ThiamineS protein (bacterial target, possibly one domain of it): MKVTVPIPVRKVYEIKGPKRVQEILDELGLPYESVIVIYEKRLLTPDARVPDDAEIEVRPAISGGSGGTGGTA

Starting antibody Fv: VH: QVQLVQSGAEVKKPGSSVKVSCKASGDSINNYLISWVRQAPGQGLEWMGGIIPINGITNYAPKFQDTVTITADKSTNTVYMEMRSLRSEDTAVYYCASGELNTPEHGAFDPWGQGTLVTVSS VL: QSALTQPASVSGSPGQSITISCTGTSSDPGLLDYLSWYQQHPGKAPKLMIFDVSKRPSGVSNRFSGSKSGNTASLTISGLQVEDEADYYCSSFDITTLRSVFGGGTKLTVL

The site took in the target's Lys41–Pro46 loop, helix residues Tyr32 and Glu33, strand residues Ile36, Ile38 and Arg59, and a second loop around Ala61–Gly65. At the start, CDR-H3 ran along the first loop, CDR-H2 reached the helix and both loops, and CDR-L3 covered the strands and part of the first loop. Numbering is sequential along each chain.

All structures and binding outcomes here were predicted, not measured. Each mutant was built on and compared with the reference, the best design up to that point.

## Heavy-chain N55T/H106F

With N55T/H106F, the modelled interface improved, and this mutant became the reference. In CDR-H2, Asn55 had touched target Tyr32 and Glu33, whereas Thr55 kept only Tyr32. In CDR-H3, Phe106 gave up the histidine's hydrogen bond to the target Lys41 backbone but stayed against target Arg42 and Leu43. A nonpolar ring may suit that leucine and the arginine's aliphatic stem, although neither edit can be credited alone.

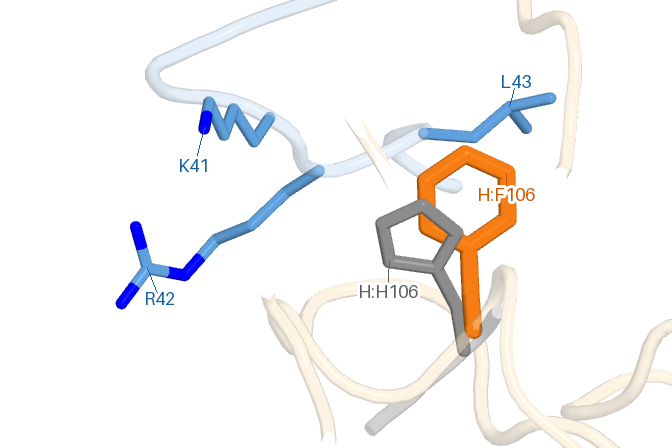
Heavy-chain H106F beside target Lys41, Arg42 and Leu43, with the old side chain gray, the new one orange and target residues blue. Dashes in these pictures mark polar contacts in a single prediction; the text follows the consensus of the predictions, so the two can differ.

## Heavy-chain N102T

N102T was expected to reduce affinity sharply. Asn102 in CDR-H3 had paired backbone to backbone with target Leu43, rested against Leu44 and Thr45, and hydrogen-bonded to Thr45, including its backbone. With threonine, no reliable binding mode emerged, suggesting that this polar network depended on the side chain's shape.

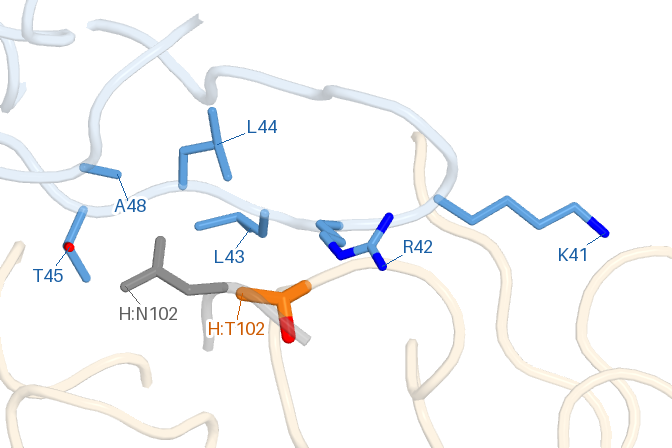
Heavy-chain N102T laid onto the reference pose, with target Lys41 through Thr45 and Ala48.

## Heavy-chain I54Q/N102E

The modelled interaction became much weaker with I54Q/N102E. Gln54 in CDR-H2 exchanged the isoleucine's contacts with target Tyr32 and Pro46 for one with Thr45, and heavy-chain Leu101 lost target Leu43. Glu102 kept the asparagine's contacts. Lost nonpolar packing or the added charge could have been responsible, but the edits were not separated.

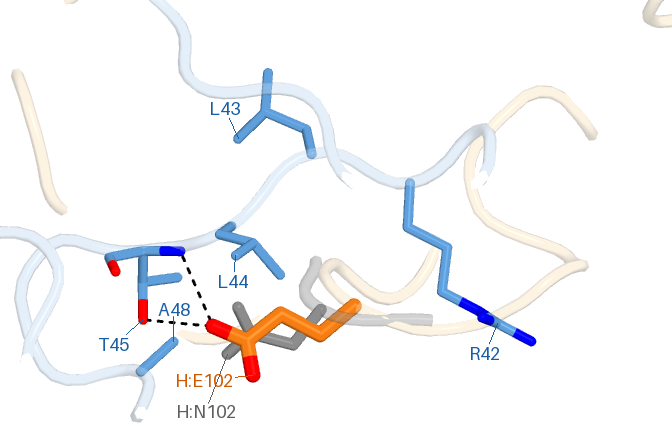
Heavy-chain N102E with target Arg42 through Thr45 and Ala48.

## Heavy-chain N59H/L101R

N59H/L101R made the modelled interface deteriorate severely, leaving no dependable pose. Asn59 in CDR-H2 had only grazed target Ile62, while Leu101 in CDR-H3 had sat against target Leu43 and Thr45. A charged arginine plausibly fitted that largely nonpolar spot poorly, though the histidine may also have contributed.

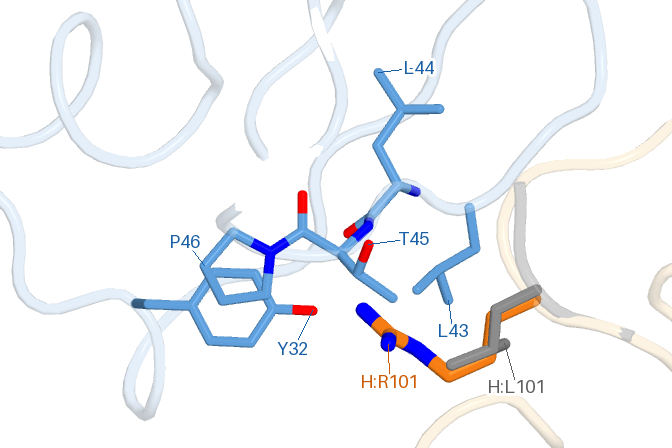
Heavy-chain L101R laid onto the reference pose, with target Tyr32 and Leu43 through Pro46.

## Heavy-chain I54V

I54V was expected to enhance affinity and was carried forward. The shorter valine kept target Pro46 and released Tyr32. Nearby, heavy-chain Thr55 gained target Pro46 and heavy-chain Ile57 gained target Glu33, while heavy-chain Thr58 lost a backbone hydrogen bond to target Gly64. Removing one carbon may have let CDR-H2 settle more snugly while staying nonpolar.

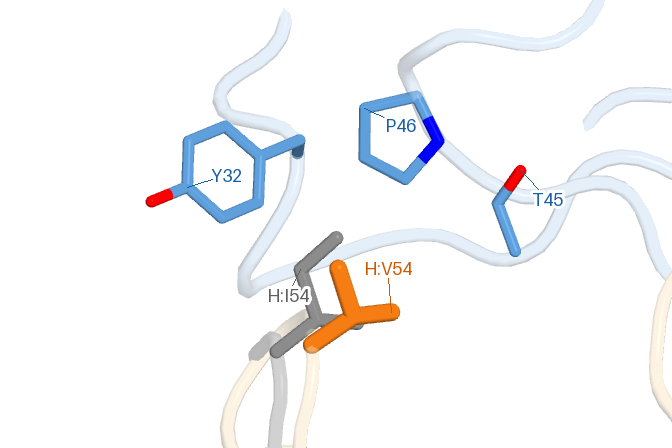
Heavy-chain I54V with target Tyr32, Thr45 and Pro46.

## Heavy-chain N102H

Under N102H, the modelled interaction got far weaker. Histidine preserved the asparagine's hydrogen bonds and even reached target Ala48, but the pose moved. Heavy-chain Val54, Leu101 and Phe106 lost target Pro46, Leu43 and Lys41, respectively, and new contacts elsewhere did not compensate. The ring may have kept the local bonds at the expense of the wider fit.

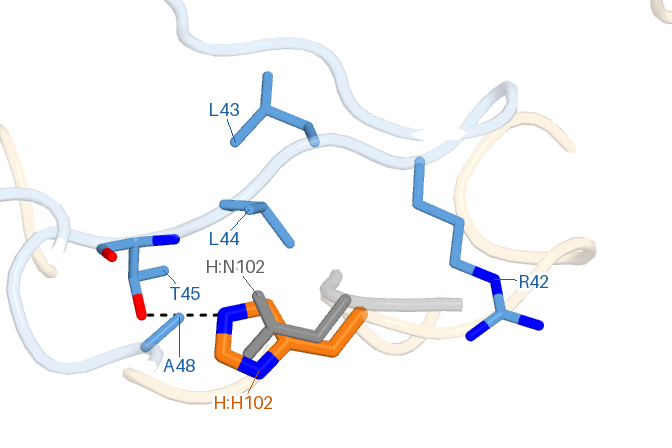
Heavy-chain N102H with target Arg42 through Thr45 and Ala48.

## Heavy-chain T103E

The modelled interface deteriorated drastically with T103E. Thr103 in CDR-H3 had only brushed target Lys41 and Arg42. Although glutamate is opposite in charge to both, the mutant had no credible pose. The threonine's faint contacts did not explain so large a loss.

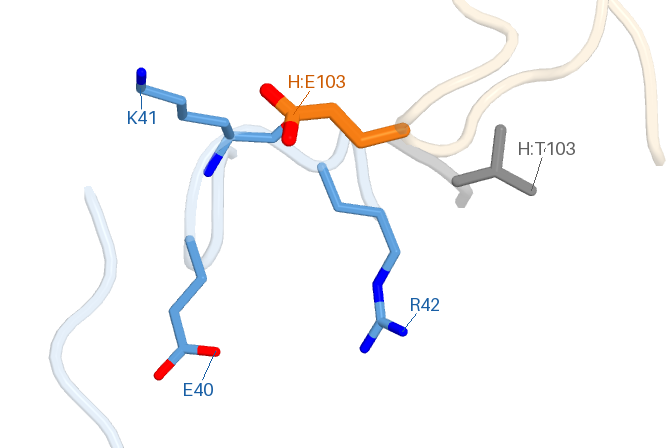
Heavy-chain T103E with target Glu40, Lys41 and Arg42.

## Heavy-chain T103Y

T103Y was expected to reduce affinity greatly. An aromatic ring can stack on arginine, yet no trustworthy pose formed with tyrosine in place of the threonine beside target Arg42. Charge alone therefore seemed unlikely to explain this position's sensitivity.

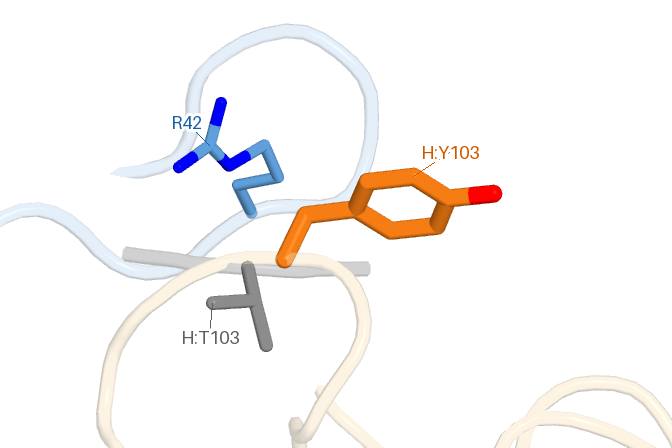
Heavy-chain T103Y with target Arg42.

## Light-chain T97A

T97A weakened the modelled interaction. Thr97 in CDR-L3 had skimmed target Ile62, and alanine made no consistent contact. Target Lys41 also exchanged heavy-chain Phe106 for light-chain Ile95 as a partner. These small changes offered no clear cause.

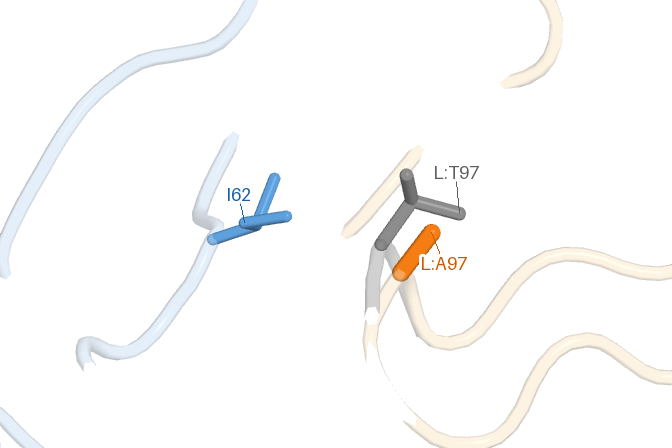
Light-chain T97A with target Ile62.

## Heavy-chain T103I

With T103I, the modelled interface deteriorated steeply and the binding mode became uncertain. Isoleucine retains threonine's beta branch but is larger and lacks its hydroxyl. Since the threonine had hardly engaged target Lys41 and Arg42, its size or hydroxyl may instead have supported the shape of CDR-H3.

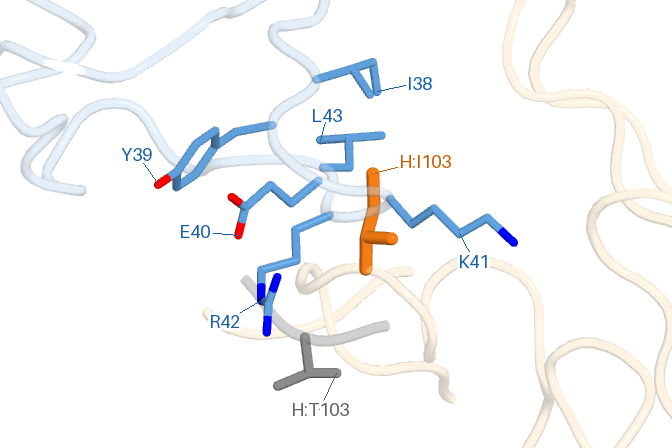
Heavy-chain T103I laid onto the reference pose, with target Ile38 through Leu43.

## Heavy-chain I52W and light-chain T97I

The pair I52W/T97I was expected to reduce affinity. Heavy-chain Trp52 in CDR-H2 kept the isoleucine's contact with target Leu43 and added Tyr32, and light-chain Ile97 sat more fully against target Ile62. However, the pose shifted: heavy-chain Thr55 traded target Pro46 for Glu33, and heavy-chain Ile57 lost target Glu33 and Ala61. Added bulk at either site may have displaced CDR-H2.

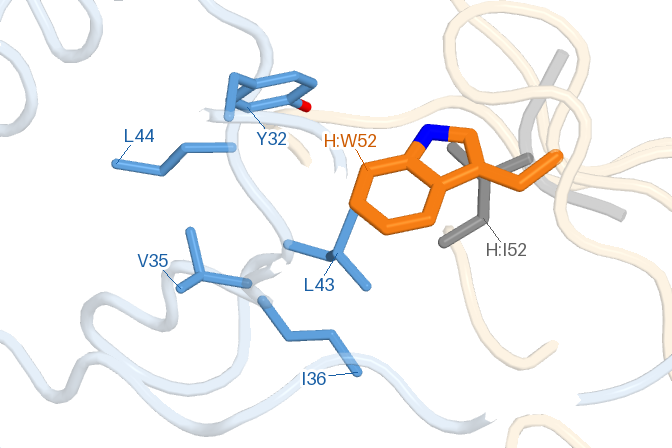
Heavy-chain I52W with target Tyr32, Val35, Ile36, Leu43 and Leu44.

## Heavy-chain P104G and light-chain Y34K

The modelled interaction got weaker with P104G/Y34K. Heavy-chain Pro104 in CDR-H3 had leaned on target Arg42, and light-chain Tyr34 in CDR-L1 on target Lys41; both replacements made only marginal contact. Heavy-chain Phe106 lost both target residues, and the salt bridge from light-chain Asp52 to target Lys41 disappeared. Glycine's flexibility, repulsion between the lysines, or both could account for this.

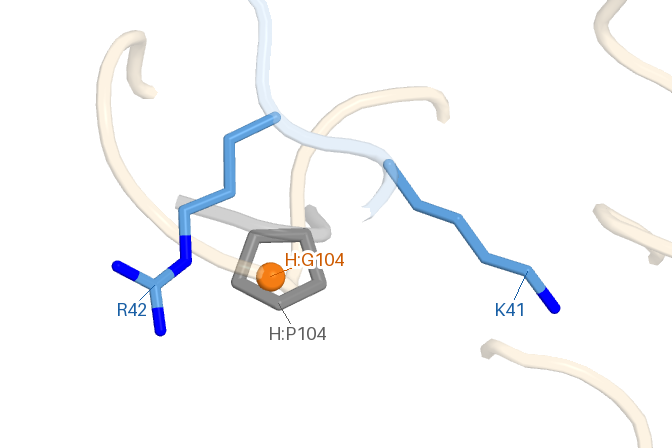
Heavy-chain P104G with target Lys41 and Arg42.

## Heavy-chain T103D

T103D left the modelled interaction much weaker. Aspartate merely brushed target Arg42, and the pose changed, with heavy-chain Ile52 losing target Leu43 and heavy-chain Val54 and Thr55 losing target Pro46. Even a short side chain thus seemed unable to take over threonine's role.

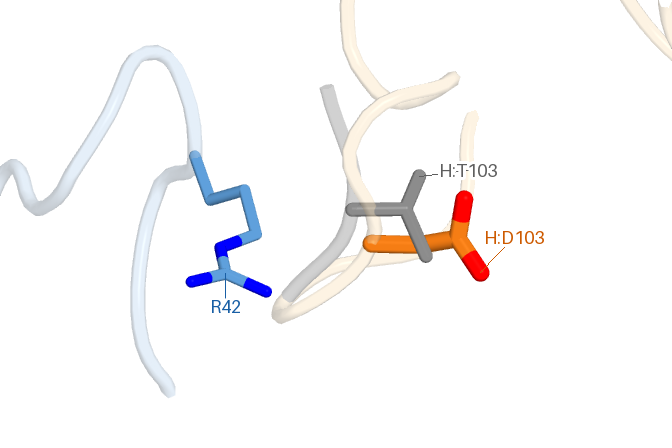
Heavy-chain T103D with target Arg42.

## Heavy-chain P104L

P104L improved the modelled interface and became the reference. Where proline had contacted only target Arg42, leucine lay against Lys41 as well. Light-chain Tyr34 gained a hydrogen bond to the target Lys41 backbone, while heavy-chain Phe106 lost contact with that lysine. Leucine probably suited the long hydrocarbon stems of these basic residues.

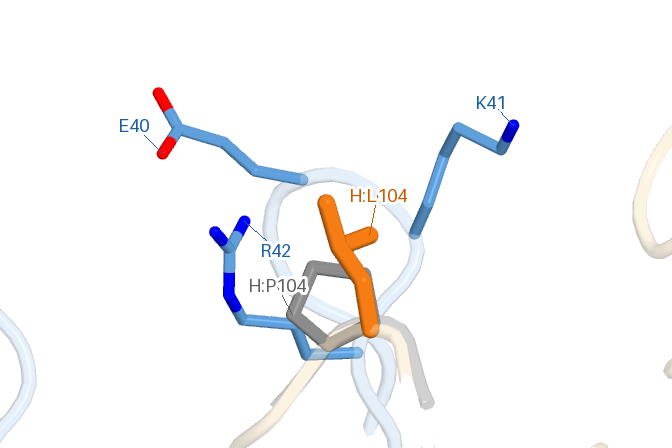
Heavy-chain P104L with target Glu40, Lys41 and Arg42.

## Heavy-chain T103R

A large reduction in affinity was expected from T103R. Like threonine, arginine made only glancing contact with target Arg42. Heavy-chain Ile52 lost target Leu43, and both heavy-chain Leu104 and light-chain Asp33 lost target Lys41. Because acidic and neutral replacements had also fared badly, a disturbed loop was a likelier explanation than repulsion alone.

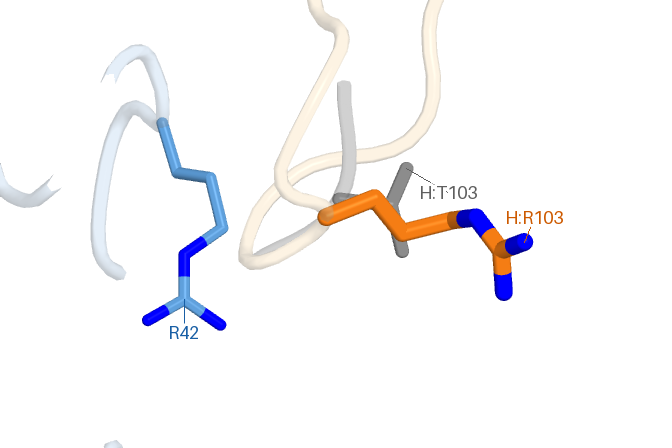
Heavy-chain T103R with target Arg42.

## Light-chain D52K

The modelled interface deteriorated with D52K. Asp52 in CDR-L2 had formed a salt bridge with target Lys41, which the new lysine scarcely reached. The pose shifted, and target Lys41 also lost heavy-chain Leu104 and its hydrogen bond to the light-chain Asp33 backbone. Reversing the charge probably unsettled this whole cluster.

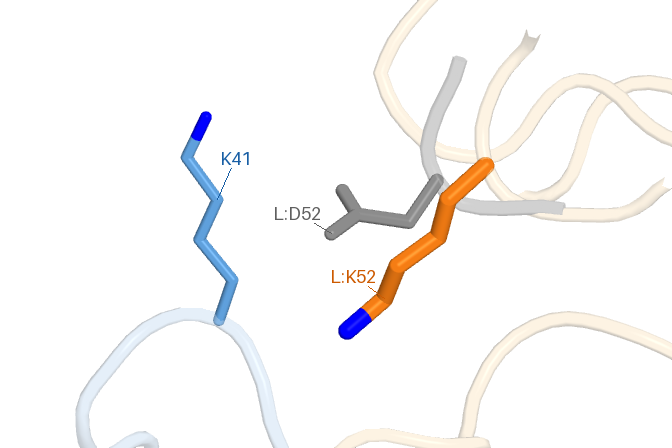
Light-chain D52K with target Lys41.

## Heavy-chain G56S

G56S left the modelled interaction essentially unchanged and was not kept. Gly56 in CDR-H2 had lightly touched target Gly70 and Gly71, and serine made no lasting contact. This edge of the site appeared to contribute little.

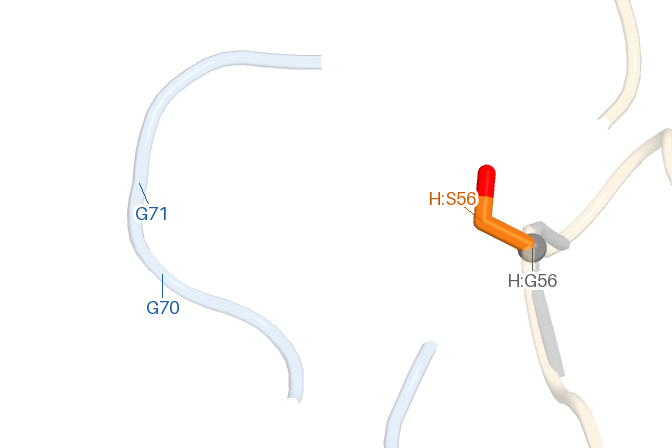
Heavy-chain G56S with target Gly70 and Gly71.

## The resulting design

The best design was the P104L mutant, carrying heavy-chain I54V/N55T/P104L/H106F and the original light chain. Its interface was predicted with confidence and was expected to give much higher affinity than the start.

Final sequence: VH: QVQLVQSGAEVKKPGSSVKVSCKASGDSINNYLISWVRQAPGQGLEWMGGIIPVTGITNYAPKFQDTVTITADKSTNTVYMEMRSLRSEDTAVYYCASGELNTLEFGAFDPWGQGTLVTVSS VL: QSALTQPASVSGSPGQSITISCTGTSSDPGLLDYLSWYQQHPGKAPKLMIFDVSKRPSGVSNRFSGSKSGNTASLTISGLQVEDEADYYCSSFDITTLRSVFGGGTKLTVL

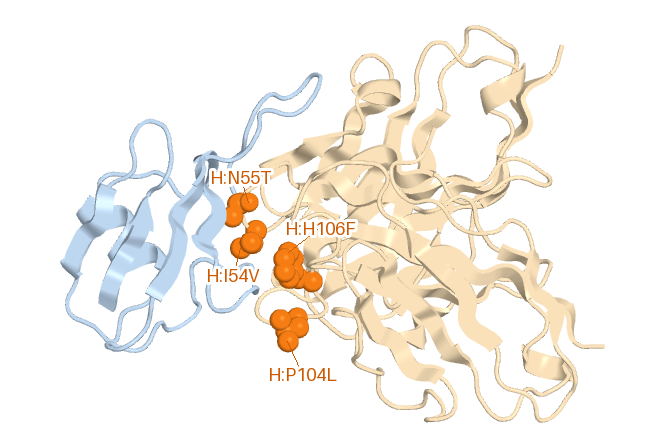
The whole final complex, with the target pale blue, the binder pale orange and side chains that differ from the start as orange spheres.

## What the target wants from a binder

The predictions favored a close fit to the target's Lys41–Pro46 loop. Heavy-chain Asn102 supplied hydrogen bonds to target Leu43 and Thr45, while nonpolar heavy-chain Ile52, Leu101 and Phe106 surrounded target Leu43. Heavy-chain Thr103 contacted little but tolerated none of the replacements tried, so both it and Asn102 looked worth preserving.

At target Lys41 and Arg42, the models favored nonpolar cover from heavy-chain Leu104 and Phe106, with light-chain Asp52 providing a countercharge to the lysine and light-chain Asp33 and Tyr34 hydrogen-bonding to it. Near target Tyr32 and Pro46, they favored compact heavy-chain Val54 and Thr55, although Thr55 and Phe106 were only introduced together. Heavy-chain Ile57 met target Glu33 and Ala61, and light-chain Ile95, Thr96 and Leu98 covered the target strands; these were never varied.

The predictions argued against positive charge facing target Lys41 and against trimming light-chain Thr97 to alanine. Less certainly, since the edits came in pairs, they disfavored bulk at heavy-chain 52, a polar residue at 54, arginine at 101 and glycine at 104. Extra local contacts were a poor guide when they came with a displaced pose.